Our target is an SDR family NAD(P)-dependent oxidoreductase from Bradyrhizobium.

Here is its sequence: MFVGVFLGMKHVLPVMLKQNKGSIINTASIAGLVGSPMIAVYSASKHAVIGLTKSAAWECTGTGVRVNCVCPGMIESRMLSTILQGRSGGNAPPPIEKIVDRIPARRLGLASEVASVVAFLASDEASYVSGSAYTVDGGRTAA

And here is the starting minibinder: QYELIKAIFEALLRRGNPPNVVLNLASDGDPDKVIYVTVNLDDDGRIVVIVMAIADDDDDDDDLRRFIDRVDDLAKDFARKVRELRSQ

Every structure and binding outcome here is a computed prediction, not a measurement.

We begin with P18F, A26P and N40R. The binder's Pro18 and Ala26 have no steady partner, and its Asn40 grazes target Gln19. The mutant is predicted to associate about as readily as the starting design, which remains the current lead. The new Pro26 rests on target Thr27, to no evident benefit.

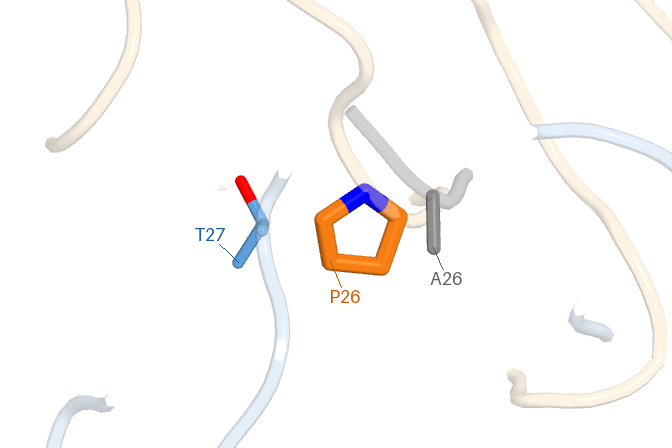
A26P beside target Thr27, with the old side chain gray, the new one orange and the target blue. Each close-up shows one of several predicted models, with close polar atoms joined by dashes; the text follows the consensus of the predictions, so the two can differ.

Next come R15Q, N24G and P31K. Binder Arg15 forms a salt bridge with target Glu125, Asn24 pairs with the target's strand at Ile25 and Thr27, and Pro31 holds target Met1. Predicted binding is about as tight, so the current lead stays. The bridge and Met1 contact disappear, but Gly24 keeps the backbone pairing, which needs no side chain and may cushion those losses.

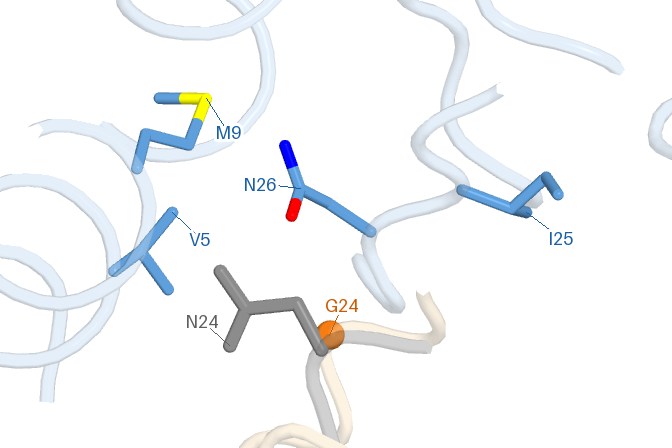
N24G with target Val5, Met9, Ile25 and Asn26.

Now take R15F, V22M, L23M and D32N. Besides the salt bridge, these involve binder Val22, which sits against target Val12, Met16 and Ile24. Scoring places the mutant far below the current lead, with no reliable bound model. Longer side chains might crowd the paired strands, but we cannot single out one change.

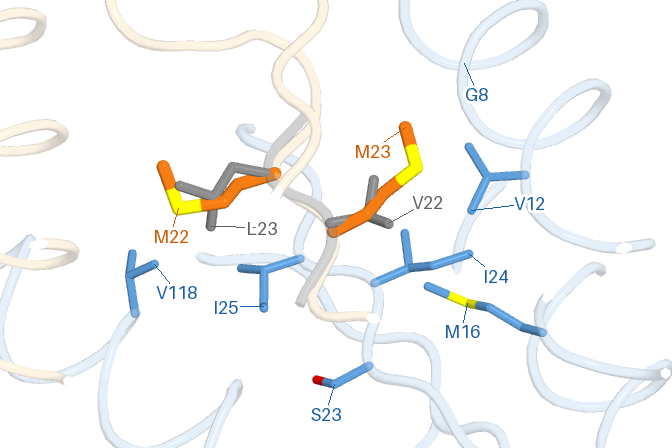
V22M and L23M near target Val12, Met16, Ile25 and Val118.

With L4K, N20H and L23A, we change binder residues that lean on target Val114, lie against Lys21 and brush Val118, respectively. The result is a looser predicted binder than the current lead. Its placement is uncertain, though a charged lysine would plausibly suit Val114 poorly.

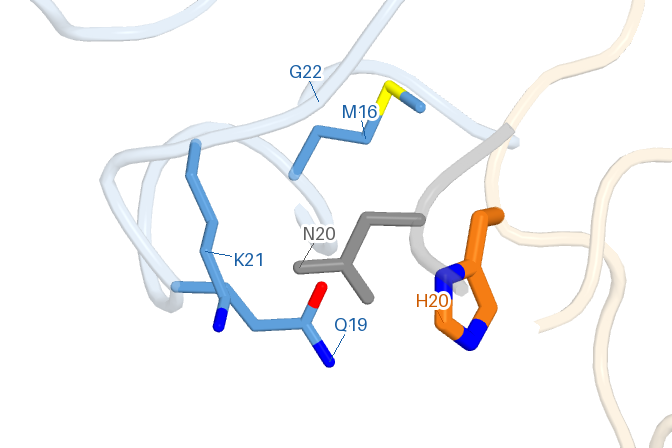
N20H laid onto the earlier design's pose, near target Met16, Gln19 and Lys21.

Consider V21A, L23V, N24I and M52Q. Binder Val21 touches target Ala122, Leu23 skims target Val118, Asn24 hydrogen-bonds to target Val5 and Asn26, and Met52 has no steady contact. This mutant is predicted to associate more readily and becomes the current lead. Val23 now meets target Val12, and Gln52 approaches target His11, but binder positions 21 and 24 touch only lightly. The contacts don't clearly explain the gain.

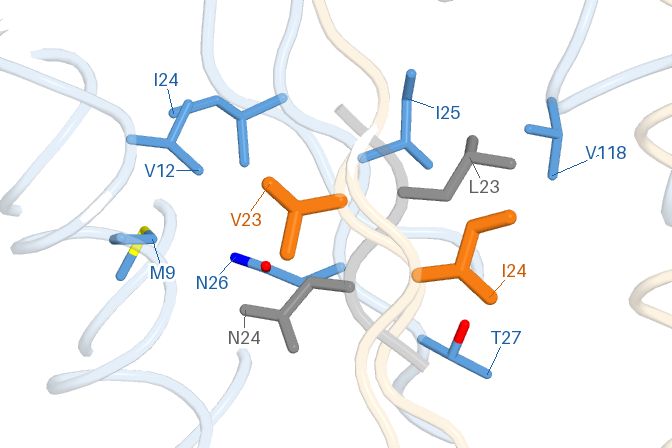
N24I and L23V among target Met9, Val12, Ile25 and Asn26.

It is N20A, Y36V and N40R that we evaluate next. Binder Asn20 hydrogen-bonds to target Gln19, which Asn40 grazes, while Tyr36 covers target Gly4 and Gly8. Modelled binding is about as tight, and we keep the current lead. Val36 makes little contact, but binder Val34 gains target Val5, perhaps compensating.

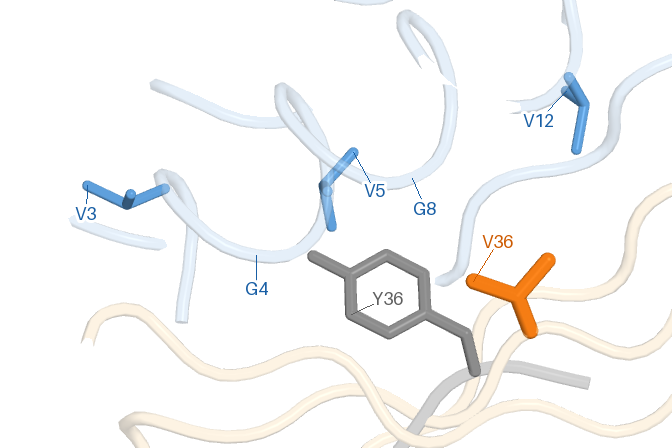
Y36V facing target Gly4, Val5, Gly8 and Val12.

What about N20Q, A21V and N40R? Binder Asn20 has that bond to target Gln19, while the other two positions make only glancing contact. The prediction places this mutant roughly level with the current lead, which stays. All three new side chains touch lightly, suggesting the hydrogen bond is dispensable.

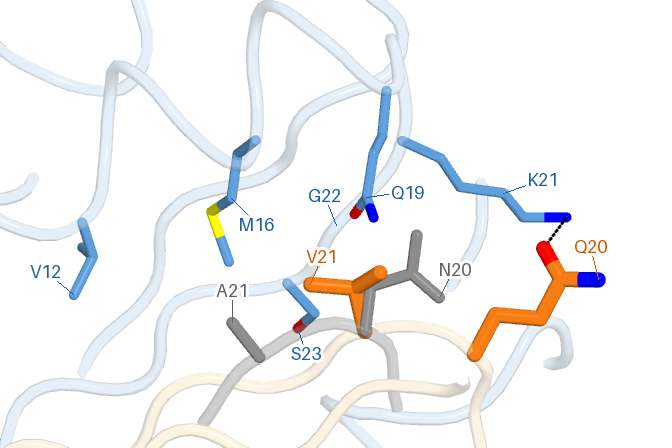
N20Q and A21V near target Met16, Gln19, Lys21 and Ser23.

We turn to V22I, I24M, D28N and G29N. The binder's Val22 and Ile24 skim target Ile25, and its Asp28 meets target Met79. The mutant is expected to associate about as readily as the current lead, and is set aside. The Met79 contact goes while binder Asn40 gains a hydrogen bond to target Gln19, possibly an even trade.

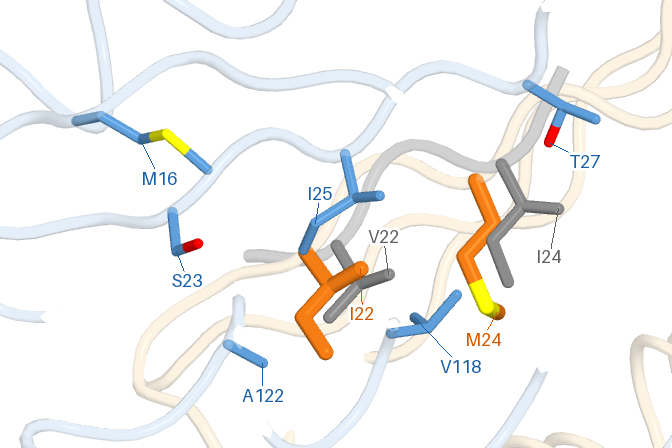
V22I and I24M along target Met16, Ser23, Ile25 and Thr27.

Then we have L12E, G29F and Y36H. Binder Leu12 lies on target Ala119, Gly29 is free, and Tyr36 covers target Gly4 and Gly8. This is a looser predicted binder than the current lead. It docks differently, with none of the new residues in steady contact. A charge facing nonpolar Ala119 may disfavor the earlier arrangement.

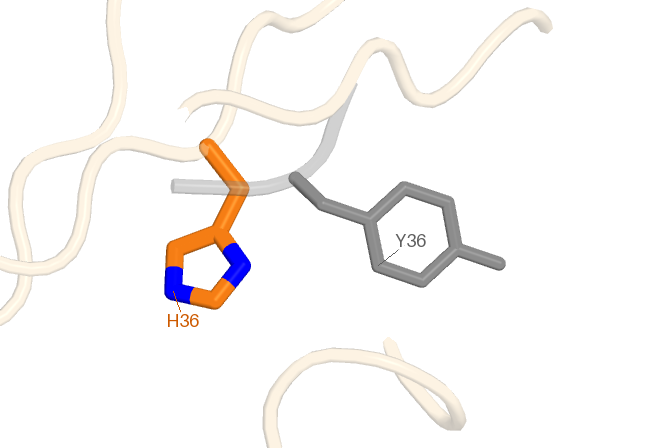
Y36H, with the old binder laid onto the new pose and no target residue close enough to draw.

Now E3F, L4F, L12G and V22L. Binder Leu4 and Leu12 rest on target Val114 and Ala119, while Glu3 and Val22 make slight contact. Scoring puts this mutant far below the current lead, and no dependable complex emerges. Glycine removes a nonpolar contact and tends to destabilize helices, so L12G is one suspect.

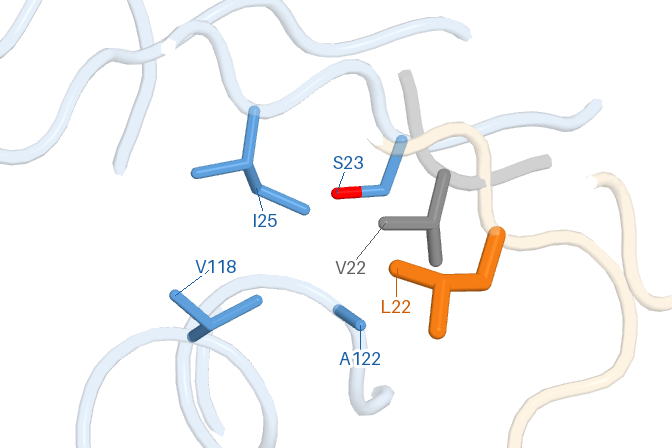
V22L near target Ser23, Ile25, Val118 and Ala122.

Another mutant carries I8T, L25H and Y36L. Binder Ile8 nestles against target Ala115 and Val118, Leu25 against target Val5, and Tyr36 against target Gly4 and Gly8. It is predicted to associate less readily than the current lead. Leu36 still reaches Gly8, but Thr8 and His25 hardly engage, so lost nonpolar packing is a likely cost.

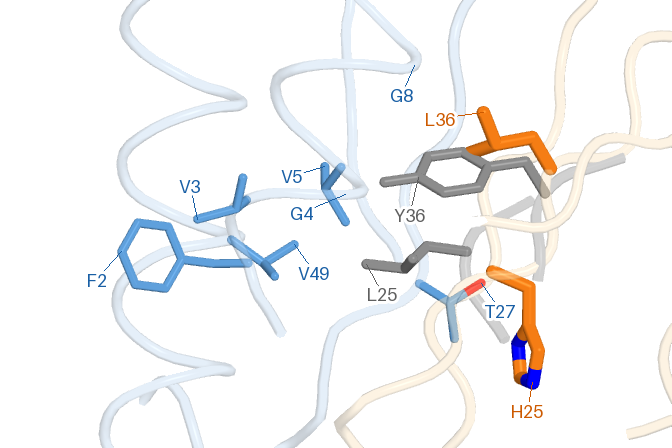
Y36L and L25H with target Gly4, Val5, Gly8 and Thr27.

It is A11Y, S27E and L41F under evaluation now. Of these binder positions, only Ala11 has a steady partner, target Ala115. Modelled binding is looser than the current lead's. Tyr11 spreads over target Ser112, Ala115 and Ser116, yet binder Ala7 loses target Ala111, and binder Arg15 and Tyr36 lose hydrogen bonds. The ring may be wedging the helix away.

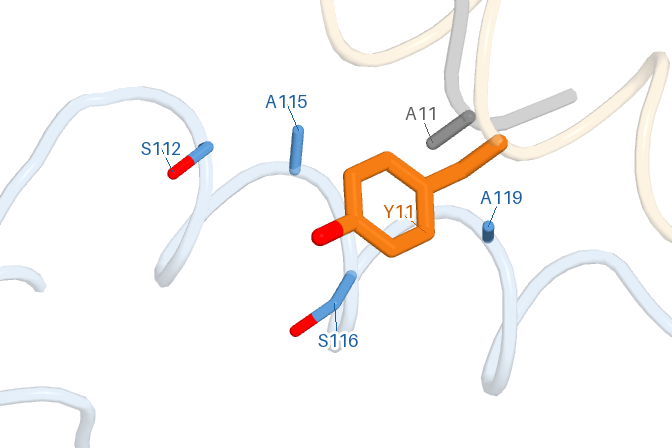
A11Y against target Ser112, Ala115, Ser116 and Ala119.

Take I8M, R15N and I54V. Binder Ile8 meets target Ala115 and Val118, Arg15 bonds to target Ser123 and Glu125, and Ile54 touches target Leu7. The prediction falls below the current lead. Val54 keeps its partner, but Asn15 makes neither polar link, and binder positions 8 and 11 both lose Ala115. The helix probably sits less snugly.

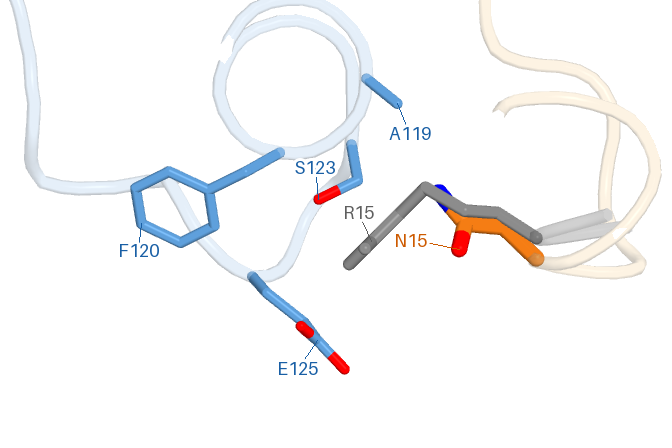
R15N with target Ala119, Phe120, Ser123 and Glu125.

Next are A11G, L12K, I24V and L41W. The binder's Ala11 and Leu12 cover target Ala115 and Ala119, its Ile24 skims the target strand, and its Leu41 is unengaged. The mutant is predicted to associate far less readily than the current lead. Without a trustworthy bound structure, we can only suspect that glycine and lysine spoil the helix's nonpolar face.

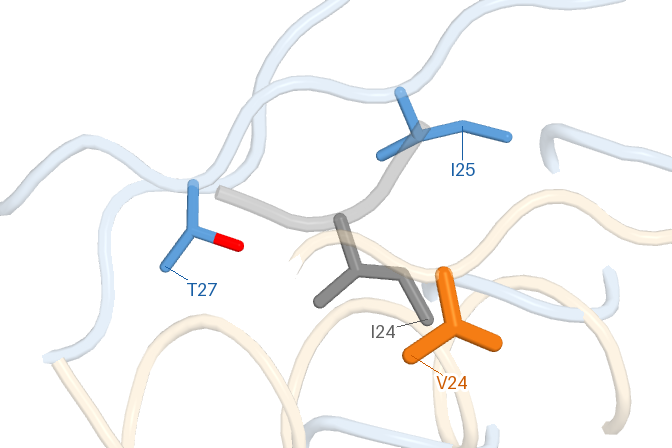
I24V laid onto the earlier design's pose, beside target Ile25 and Thr27.

We move to N20V, D32A and V82A. Binder Asn20 contacts target Gln19 and Lys21; the other two have no regular partner. The result is a far tighter predicted binder, and our new current lead. Val20 pairs its backbone with target Ser23, Ala32 meets target Met1, and binder Ile24 settles against target Met9, Ile24 and Asn26. Valine favors strands and may steady the pairing, though its effect isn't isolated.

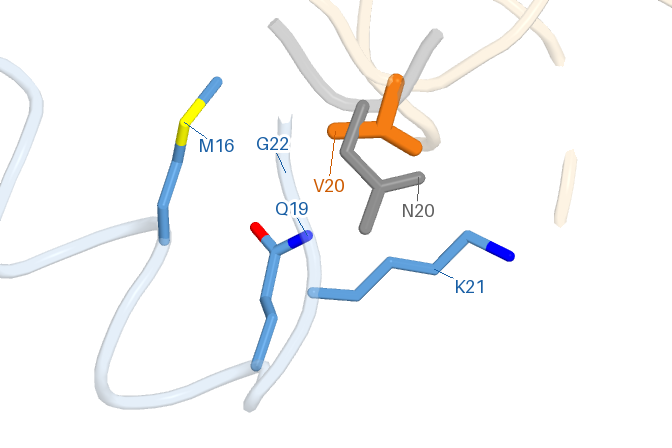
N20V beside target Met16, Gln19, Lys21 and Gly22.

What of E3D, R15K and A26N? Binder Glu3 and Ala26 make faint contacts, while Arg15 bonds to target Ser123 and Glu125. Scoring places this mutant below the current lead. Lys15 keeps the salt bridge but drops the Ser123 hydrogen bond, and binder Ile54 loses target Leu7. Those losses may outweigh the new bond from binder Asn26 to target Thr27.

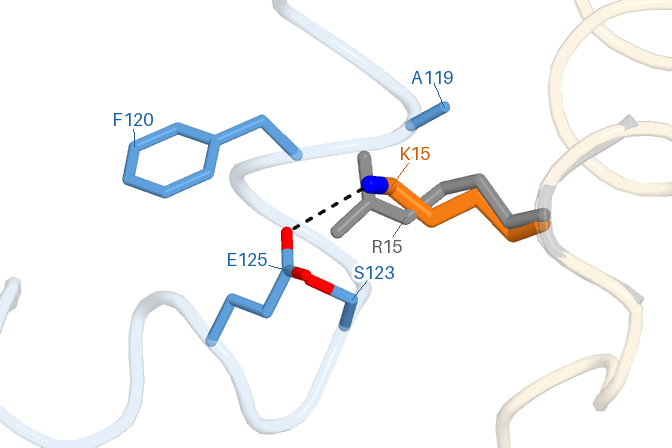
R15K near target Ala119, Ser123 and Glu125.

Now consider I24M, K33R and Y36V. Binder Ile24 sits among target Val5, Met9, Ile24 and Asn26, Lys33 is free, and Tyr36 covers target Gly8, His11 and Val12. The mutant is predicted to associate more readily and becomes the current lead. Met24 reaches Gly8 and Val12 as Val36 recedes from them, and Arg33 grazes target Gly4. I24M and Y36V each appeared earlier in mutants that tied, so perhaps methionine uses room the tyrosine vacates, although the surrounding sequence also differs.

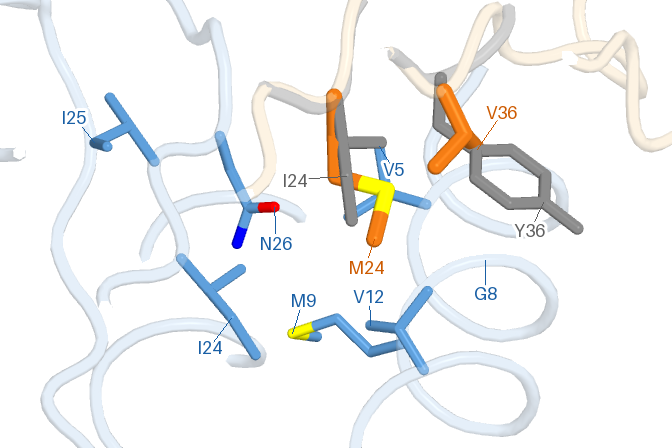
I24M and Y36V around target Gly8, Met9, Val12 and Ile24.

That mutant is our best overall, predicted to bind far better than the start, with a confidently modelled interface. It carries N20V, V21A, L23V, N24M, D32A, K33R, Y36V, M52Q and V82A.

Here is its sequence: QYELIKAIFEALLRRGNPPVAVVMLASDGDPARVIVVTVNLDDDGRIVVIVQAIADDDDDDDDLRRFIDRVDDLAKDFARKARELRSQ

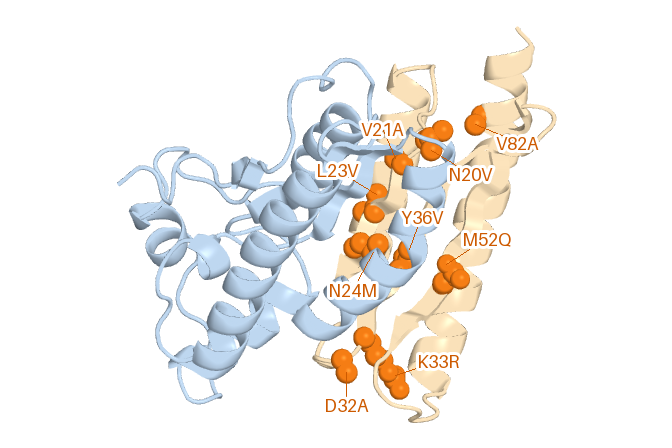
The whole final complex, with the target pale blue, the binder pale orange and the changed side chains as orange spheres.

So what does this target want? The predictions favor a binder whose backbone at positions 20, 22 and 24 pairs with target Ser23, Ile25 and Thr27. Nonpolar side chains suit that stretch: valines at 20 and 22 near target Met16, and methionine at 24 reaching target Gly8, Met9 and Val12, with a small valine at binder position 36.

They also favor a close-fitting helix, with binder Leu4, Ile8 and Leu12 on target Val114, Val118 and Ala119, and small Ala7 and Ala11 against target Ala111 and Ala115. Arginine at binder position 15 reaches both target Ser123 and Glu125, although a glutamine mutant holds level. What the predictions discourage is charge or glycine on that nonpolar helix face, and bulk at position 11. Because the changes always come in groups, each of these preferences remains an inference.